# Designing a minibinder for a DUF2442 protein

How does a small protein grip a surface crowded with negative charge? This site on a DUF2442 domain-containing protein from Coriobacteriales mixes aspartates and glutamates with prolines, aromatic rings and other nonpolar groups. Carboxylates hold water tightly, so a binder must compensate for any water it displaces from them.

Target sequence: MYFDVASVVANDDFTLSLVFEDGKSGIYDMKPLIGKGPWEHLASLSFFKTVSIDCGTAVWPGDIDIAPEELYENCIA

Starting binder: RRRTALYNEIYDRHADIVYYRLRQDPSGLVFPKQTRREFYDRFPEYDEEDEEYNEILKDIRRDVVYEVRNQ

All structures here are computed rather than measured, so read every change in binding as a prediction. Each candidate makes replacements in the incumbent, the best design so far, and is compared with it. Residues belong to the binder unless marked as the target's.

## Candidate 1: F31->T/Q34->Y/V65->F

What happens when the loop gives up an aromatic ring while helices 2 and 3 each gain one?

Result: Computed binding goes down. F31 rests against target P38, W39, D65 and I66, whereas T31 loses the first two and hydrogen-bonds to target D65. Y34 stays peripheral, F65 leans on target E69, and R61 loses its hydrogen bond to target Y2. No single replacement can be blamed, and the starting design remains the incumbent.

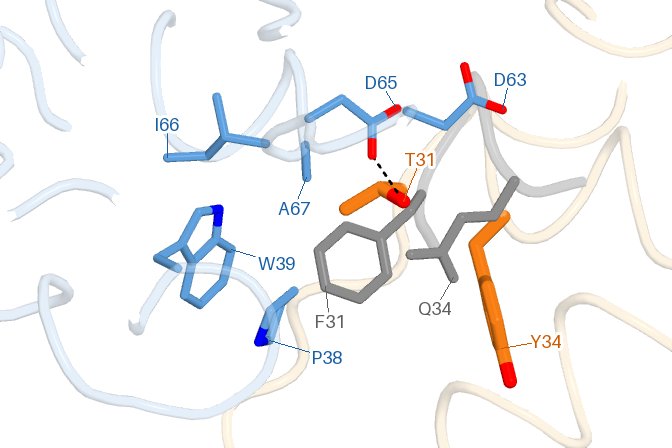
F31->T and Q34->Y near target P38, W39, D63 and D65, with old side chains gray, new ones orange and target residues blue. Here and below, any dashes link polar atoms that lie close in one sampled model; the text counts only contacts that most of the models share.

## Candidate 2: L22->A/F31->L/K33->R

How do alanine in helix 1, leucine in the loop and arginine in helix 2 fare together?

Result: Computed binding goes up, and all three replacements carry forward. R33 keeps lysine's salt bridges to target D54 and D63 and the backbone hydrogen bond to target D65, while adding contact with target V59. Its broader charged group may suit this acidic patch. L31 gives up target W39 but retains the other neighbors, and position 22 makes no lasting contact either way. Their separate contributions are unknown.

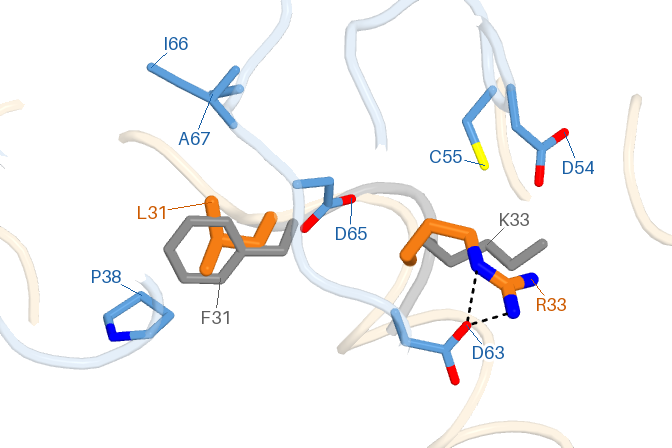
K33->R and F31->L beside target P38, D54, D63, D65 and I66.

## Candidate 3: L31->T

What does a small polar side chain do at this loop position on its own?

Result: Computed binding holds about level, so the incumbent keeps L31. Threonine loses leucine's contact with target P38 but hydrogen-bonds to target D65 and meets target A67, which L29 releases. The polar gain plausibly offsets the lost nonpolar contact.

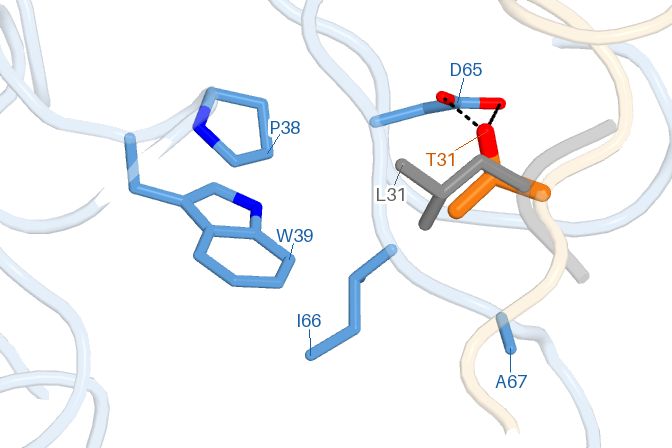
L31->T with target P38, W39, D65, I66 and A67.

## Candidate 4: L31->F/P32->Y/R69->H

What follows from placing aromatic rings in the loop, helix 2 and helix 3?

Result: Computed binding goes down sharply. The candidate cannot be reliably placed on the target, so its contacts are unknown. In the incumbent, P32 nestles against target C55, T57 and P68, and R69 pairs with target E73. Tyrosine may be too bulky for the proline's place, and mostly neutral histidine is a poor substitute for arginine's charge.

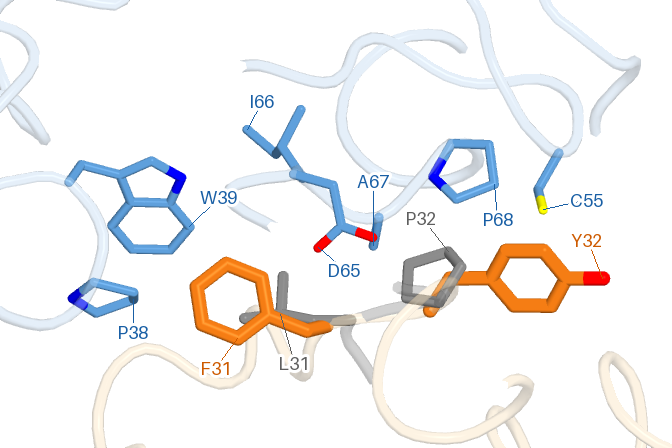
P32->Y and L31->F near target P38, C55, D65 and P68.

## Candidate 5: L29->N/R37->F/Y66->N

How does the interface respond to asparagines in the loop and helix 3, with phenylalanine in helix 2?

Result: Down goes computed binding, by a wide margin. L29 lies against target A67, E69 and E70, but N29 finds no regular partner. F37 still touches target D63 without arginine's salt bridge. N66 gains a hydrogen bond to the backbone of target Y2, and R62 a salt bridge to target D4, yet these additions apparently cannot cover the losses.

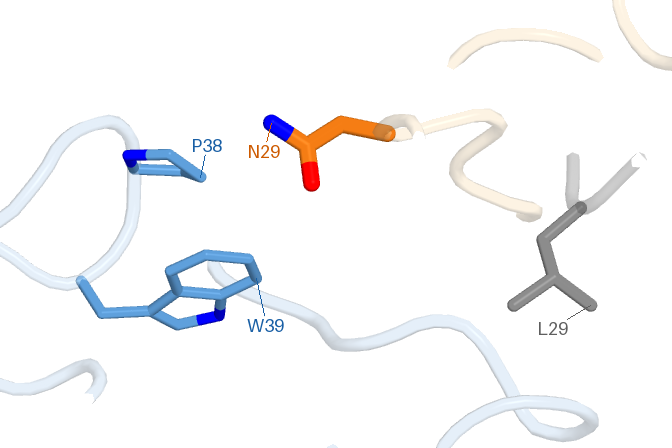
L29->N near target P38 and W39, with the old binder laid onto the new pose.

## Candidate 6: I17->E

Does a charge matter at a helix 1 position away from the interface?

Result: This lone replacement sends computed binding far down. I17 has no persistent target contact, and the candidate yields no trustworthy bound arrangement, so contacts offer no explanation. Glutamate might disrupt the binder's own hydrophobic packing or weaken its overall attraction to an acidic target.

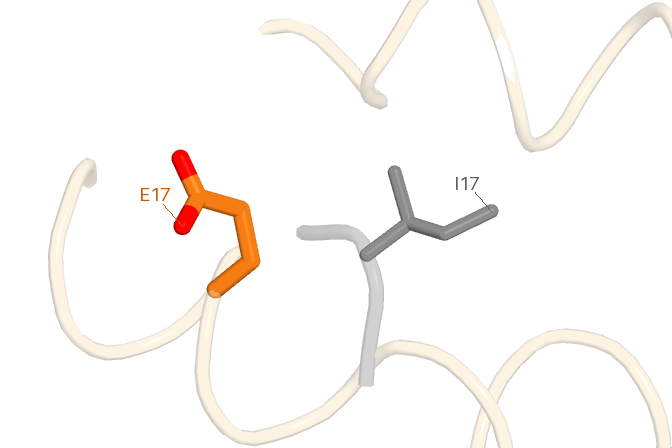
I17->E with the variant laid onto the earlier design's pose and no target residue near enough to draw.

## Candidate 7: R69->K

Are two positive side chains interchangeable near the end of helix 3?

Result: With lysine, computed binding goes down. Both residues form a salt bridge with target E73, but in the candidate L29 loses contact with target A67 and E70. Lysine's shorter reach may shift how the binder sits, even though the charge pair survives.

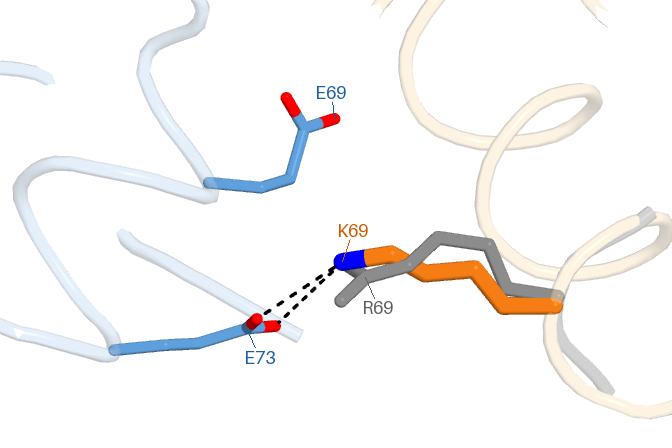
R69->K beside target E69 and E73.

## Candidate 8: V30->F/R36->K/R61->P

What comes of phenylalanine in the loop, lysine in helix 2 and proline in helix 3?

Result: Computed binding goes down steeply, and the binder's placement becomes uncertain. In the incumbent, V30 only grazes target A67, R36 pairs with target D54, and R61 engages target Y2, P68 and E69. Proline removes the charge at 61 and lacks the backbone NH that a helix uses, making it a likely but unproven cause.

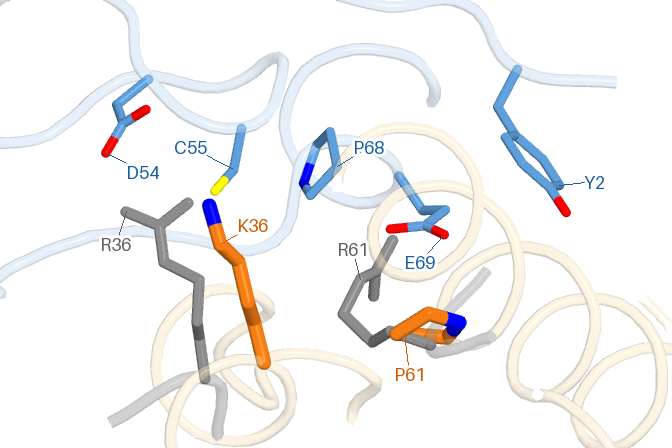
R61->P and R36->K with target Y2, D54, C55, P68 and E69.

## Candidate 9: Q34->H

How does histidine compare with glutamine where helix 2 skirts the target?

Result: The replacement brings computed binding down. Q34 brushes target P38, D63 and D65, while H34 brushes only the aspartates. Elsewhere, L29 leaves target A67 and R61 loses its hydrogen bond to target Y2. The stiffer ring may nudge the wider interface.

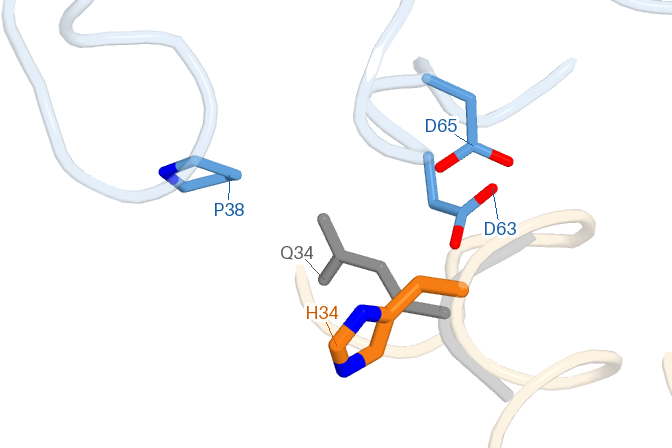
Q34->H near target P38, D63 and D65.

## Candidate 10: G28->T/L29->M/L31->T

What happens when the loop takes two threonines and a methionine?

Result: Computed binding goes up, making this the incumbent. T28 reaches target W39, where glycine has no stable contact. M29 lies against target P38 instead of target A67, E69 and E70, and T31 trades target P38 for a hydrogen bond to target D65.

Since L31->T alone is about neutral, the gain probably involves the other replacements. One reading is that they cover the nonpolar patch while T31 serves the nearby carboxylate.

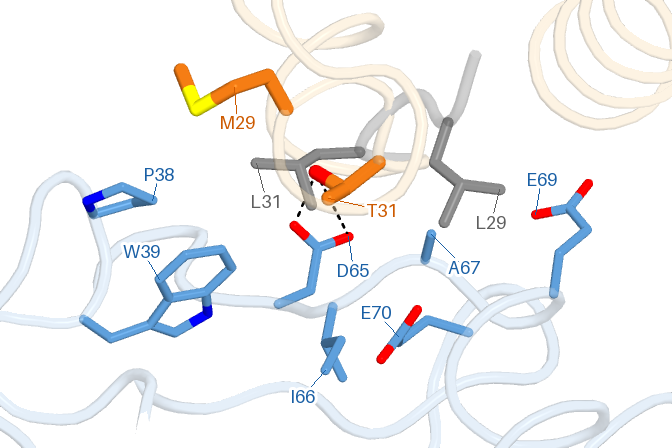
L31->T and L29->M among target P38, W39, D65, I66 and A67.

## Candidate 11: R37->N/K58->W/R61->K

What is the effect of asparagine in helix 2 alongside tryptophan and lysine in helix 3?

Result: Computed binding goes a long way down, with no dependable model of the complex. The incumbent's R37, K58 and R61 form salt bridges with target D63, D4 and E69, respectively. Neutralizing two of these side chains and shortening the third probably weakens attraction along both helices.

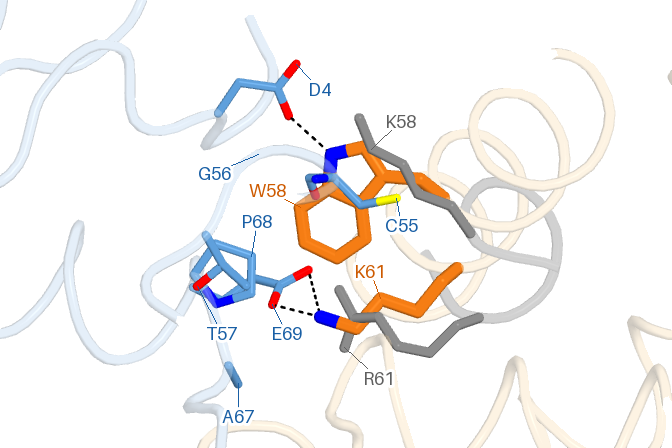
K58->W and R61->K near target D4, C55, P68 and E69.

## Candidate 12: V65->F

How does a larger hydrophobic side chain fare by itself at this helix 3 position?

Result: Phenylalanine takes computed binding down. Both side chains rest against target E69, so the contacts do not explain the difference. A large nonpolar ring may shield the carboxylate from water while offering it no hydrogen bond.

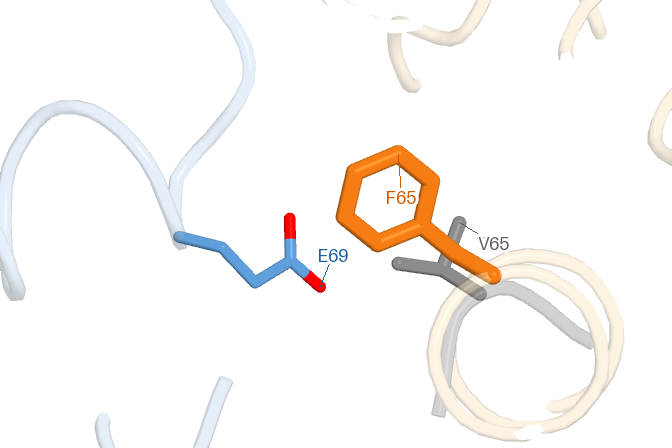
V65->F beside target E69.

## Candidate 13: V30->A/R36->W/R37->Q

What if a loop valine shrinks and adjacent helix 2 arginines become tryptophan and glutamine?

Result: Computed binding goes down heavily. The salt bridges from R36 to target D54 and R37 to target D63 both vanish. W36 settles against target C55, while Q37 and A30 have no consistent partners. Added nonpolar contact seems a poor exchange for the charge pairs.

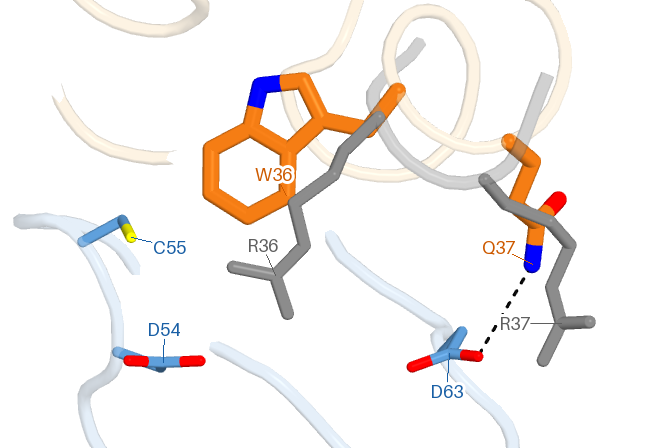
R36->W and R37->Q with target D54, C55 and D63.

## Candidate 14: S27->Y/T31->M/R33->N

How do larger loop residues combine with asparagine in helix 2?

Result: Together they drive computed binding far down. N33 hydrogen-bonds to target D65 and the backbone of target D54, but lacks arginine's salt bridges to target D54 and D63. M31 reaches target P38 at the cost of threonine's hydrogen bond, and Y27 stays as peripheral as serine. Lost charge is a plausible cause, though it is not tested alone.

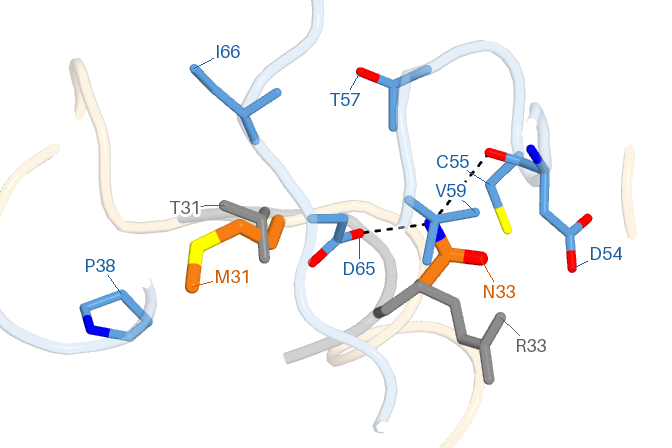
R33->N and T31->M near target P38, D54, V59 and D65.

## Candidate 15: S27->A/P32->K/R33->K

What do alanine in the loop and neighboring lysines in helix 2 do?

Result: Computed binding goes down greatly, and no bound position emerges with confidence. Lysine at 33 makes both salt bridges in the starting design, and S27 only skims the target. Suspicion therefore falls on P32->K, which puts a long, charged chain where a compact ring meets target C55, T57 and P68.

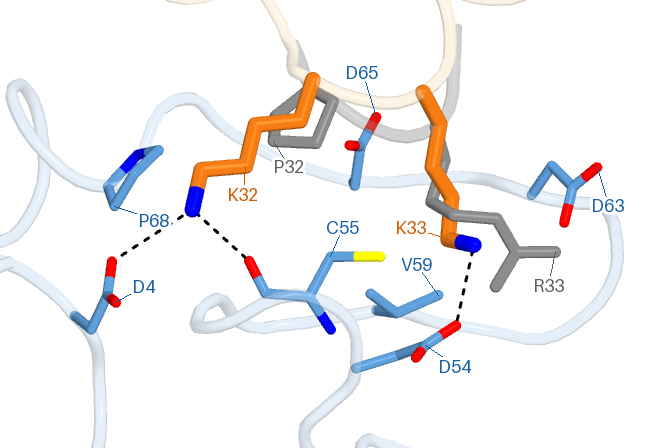
R33->K and P32->K among target D54, C55, D63, D65 and P68.

## Candidate 16: I56->A

What does trimming a helix 3 side chain outside the interface do?

Result: Up goes computed binding, and A56 joins the incumbent. Neither isoleucine nor alanine holds a contact with the target, but T28 gains a backbone-to-backbone hydrogen bond with target A67. The effect appears indirect, perhaps an adjustment in the binder's packing that lets the loop settle differently.

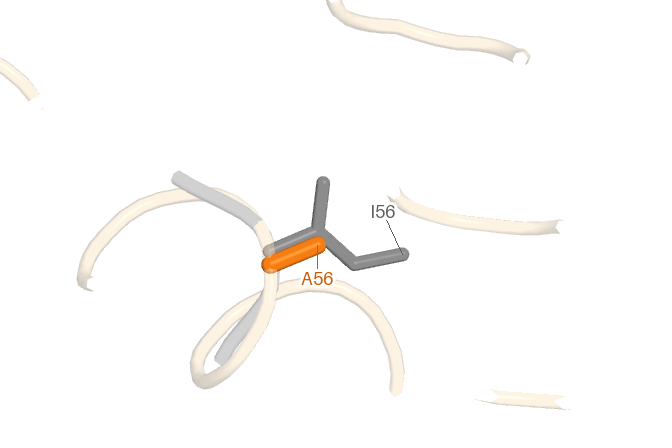
I56->A, with no target residue close enough to show.

## Candidate 17: R36->Q/R37->V/R62->Q

How does the binder fare with neutral residues replacing arginines in helices 2 and 3?

Result: Computed binding goes down substantially. Q36 and V37 cannot keep the salt bridges to target D54 and D63, whereas Q62 preserves contact with target Y2. T28 also loses its backbone hydrogen bond, and R33 leaves target C55 and V59. As in candidate 13, the pattern suggests that helix 2 needs its positive charges.

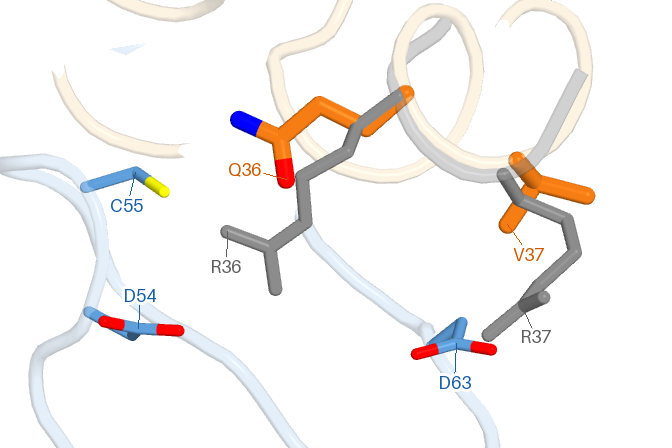
R37->V and R36->Q beside target D54, C55 and D63.

## The resulting design

Candidate 16 is the best overall, with computed binding far above the start. It carries L22->A/G28->T/L29->M/F31->T/K33->R/I56->A.

Final sequence: RRRTALYNEIYDRHADIVYYRARQDPSTMVTPRQTRREFYDRFPEYDEEDEEYNEALKDIRRDVVYEVRNQ

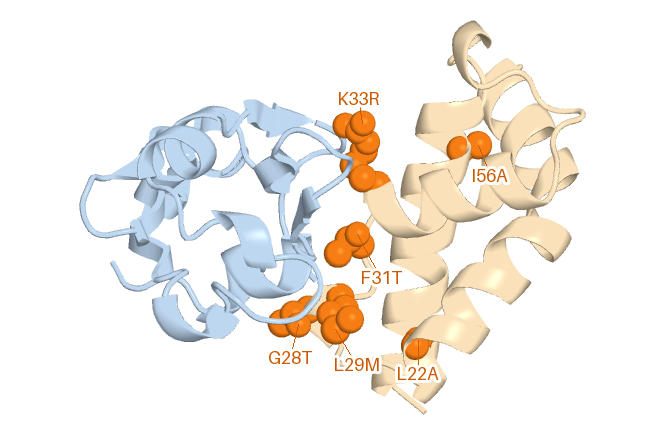
The whole final complex, with the target pale blue, the binder pale orange and side chains that differ from the start as orange spheres.

## What this target wants

The predictions favor long, positive side chains facing the target's carboxylates. On helix 2, R33 spans target D54 and D63, supported by R36 and R37. On helix 3, K58, R61 and R69 pair with target D4, E69 and E73. Arginine outperforms lysine at 69 in a direct comparison, while evidence for the other charges comes from contacts and combined replacements.

Around these charges, the models favor compact P32 against target C55, T57 and P68, and flexible Q34 hydrogen-bonding to the backbone of target D63. The preferred loop mixes chemistries: T28 and M29 together cover target W39 and P38, the T28 backbone bonds to target A67, and T31 offers a hydroxyl to target D65.

The predictions argue against neutralizing the helix 2 arginines, adding bulk at 32 or 65, or putting proline within helix 3. Positions outside the interface matter too, with alanine favored over isoleucine at 56 and isoleucine strongly favored over glutamate at 17.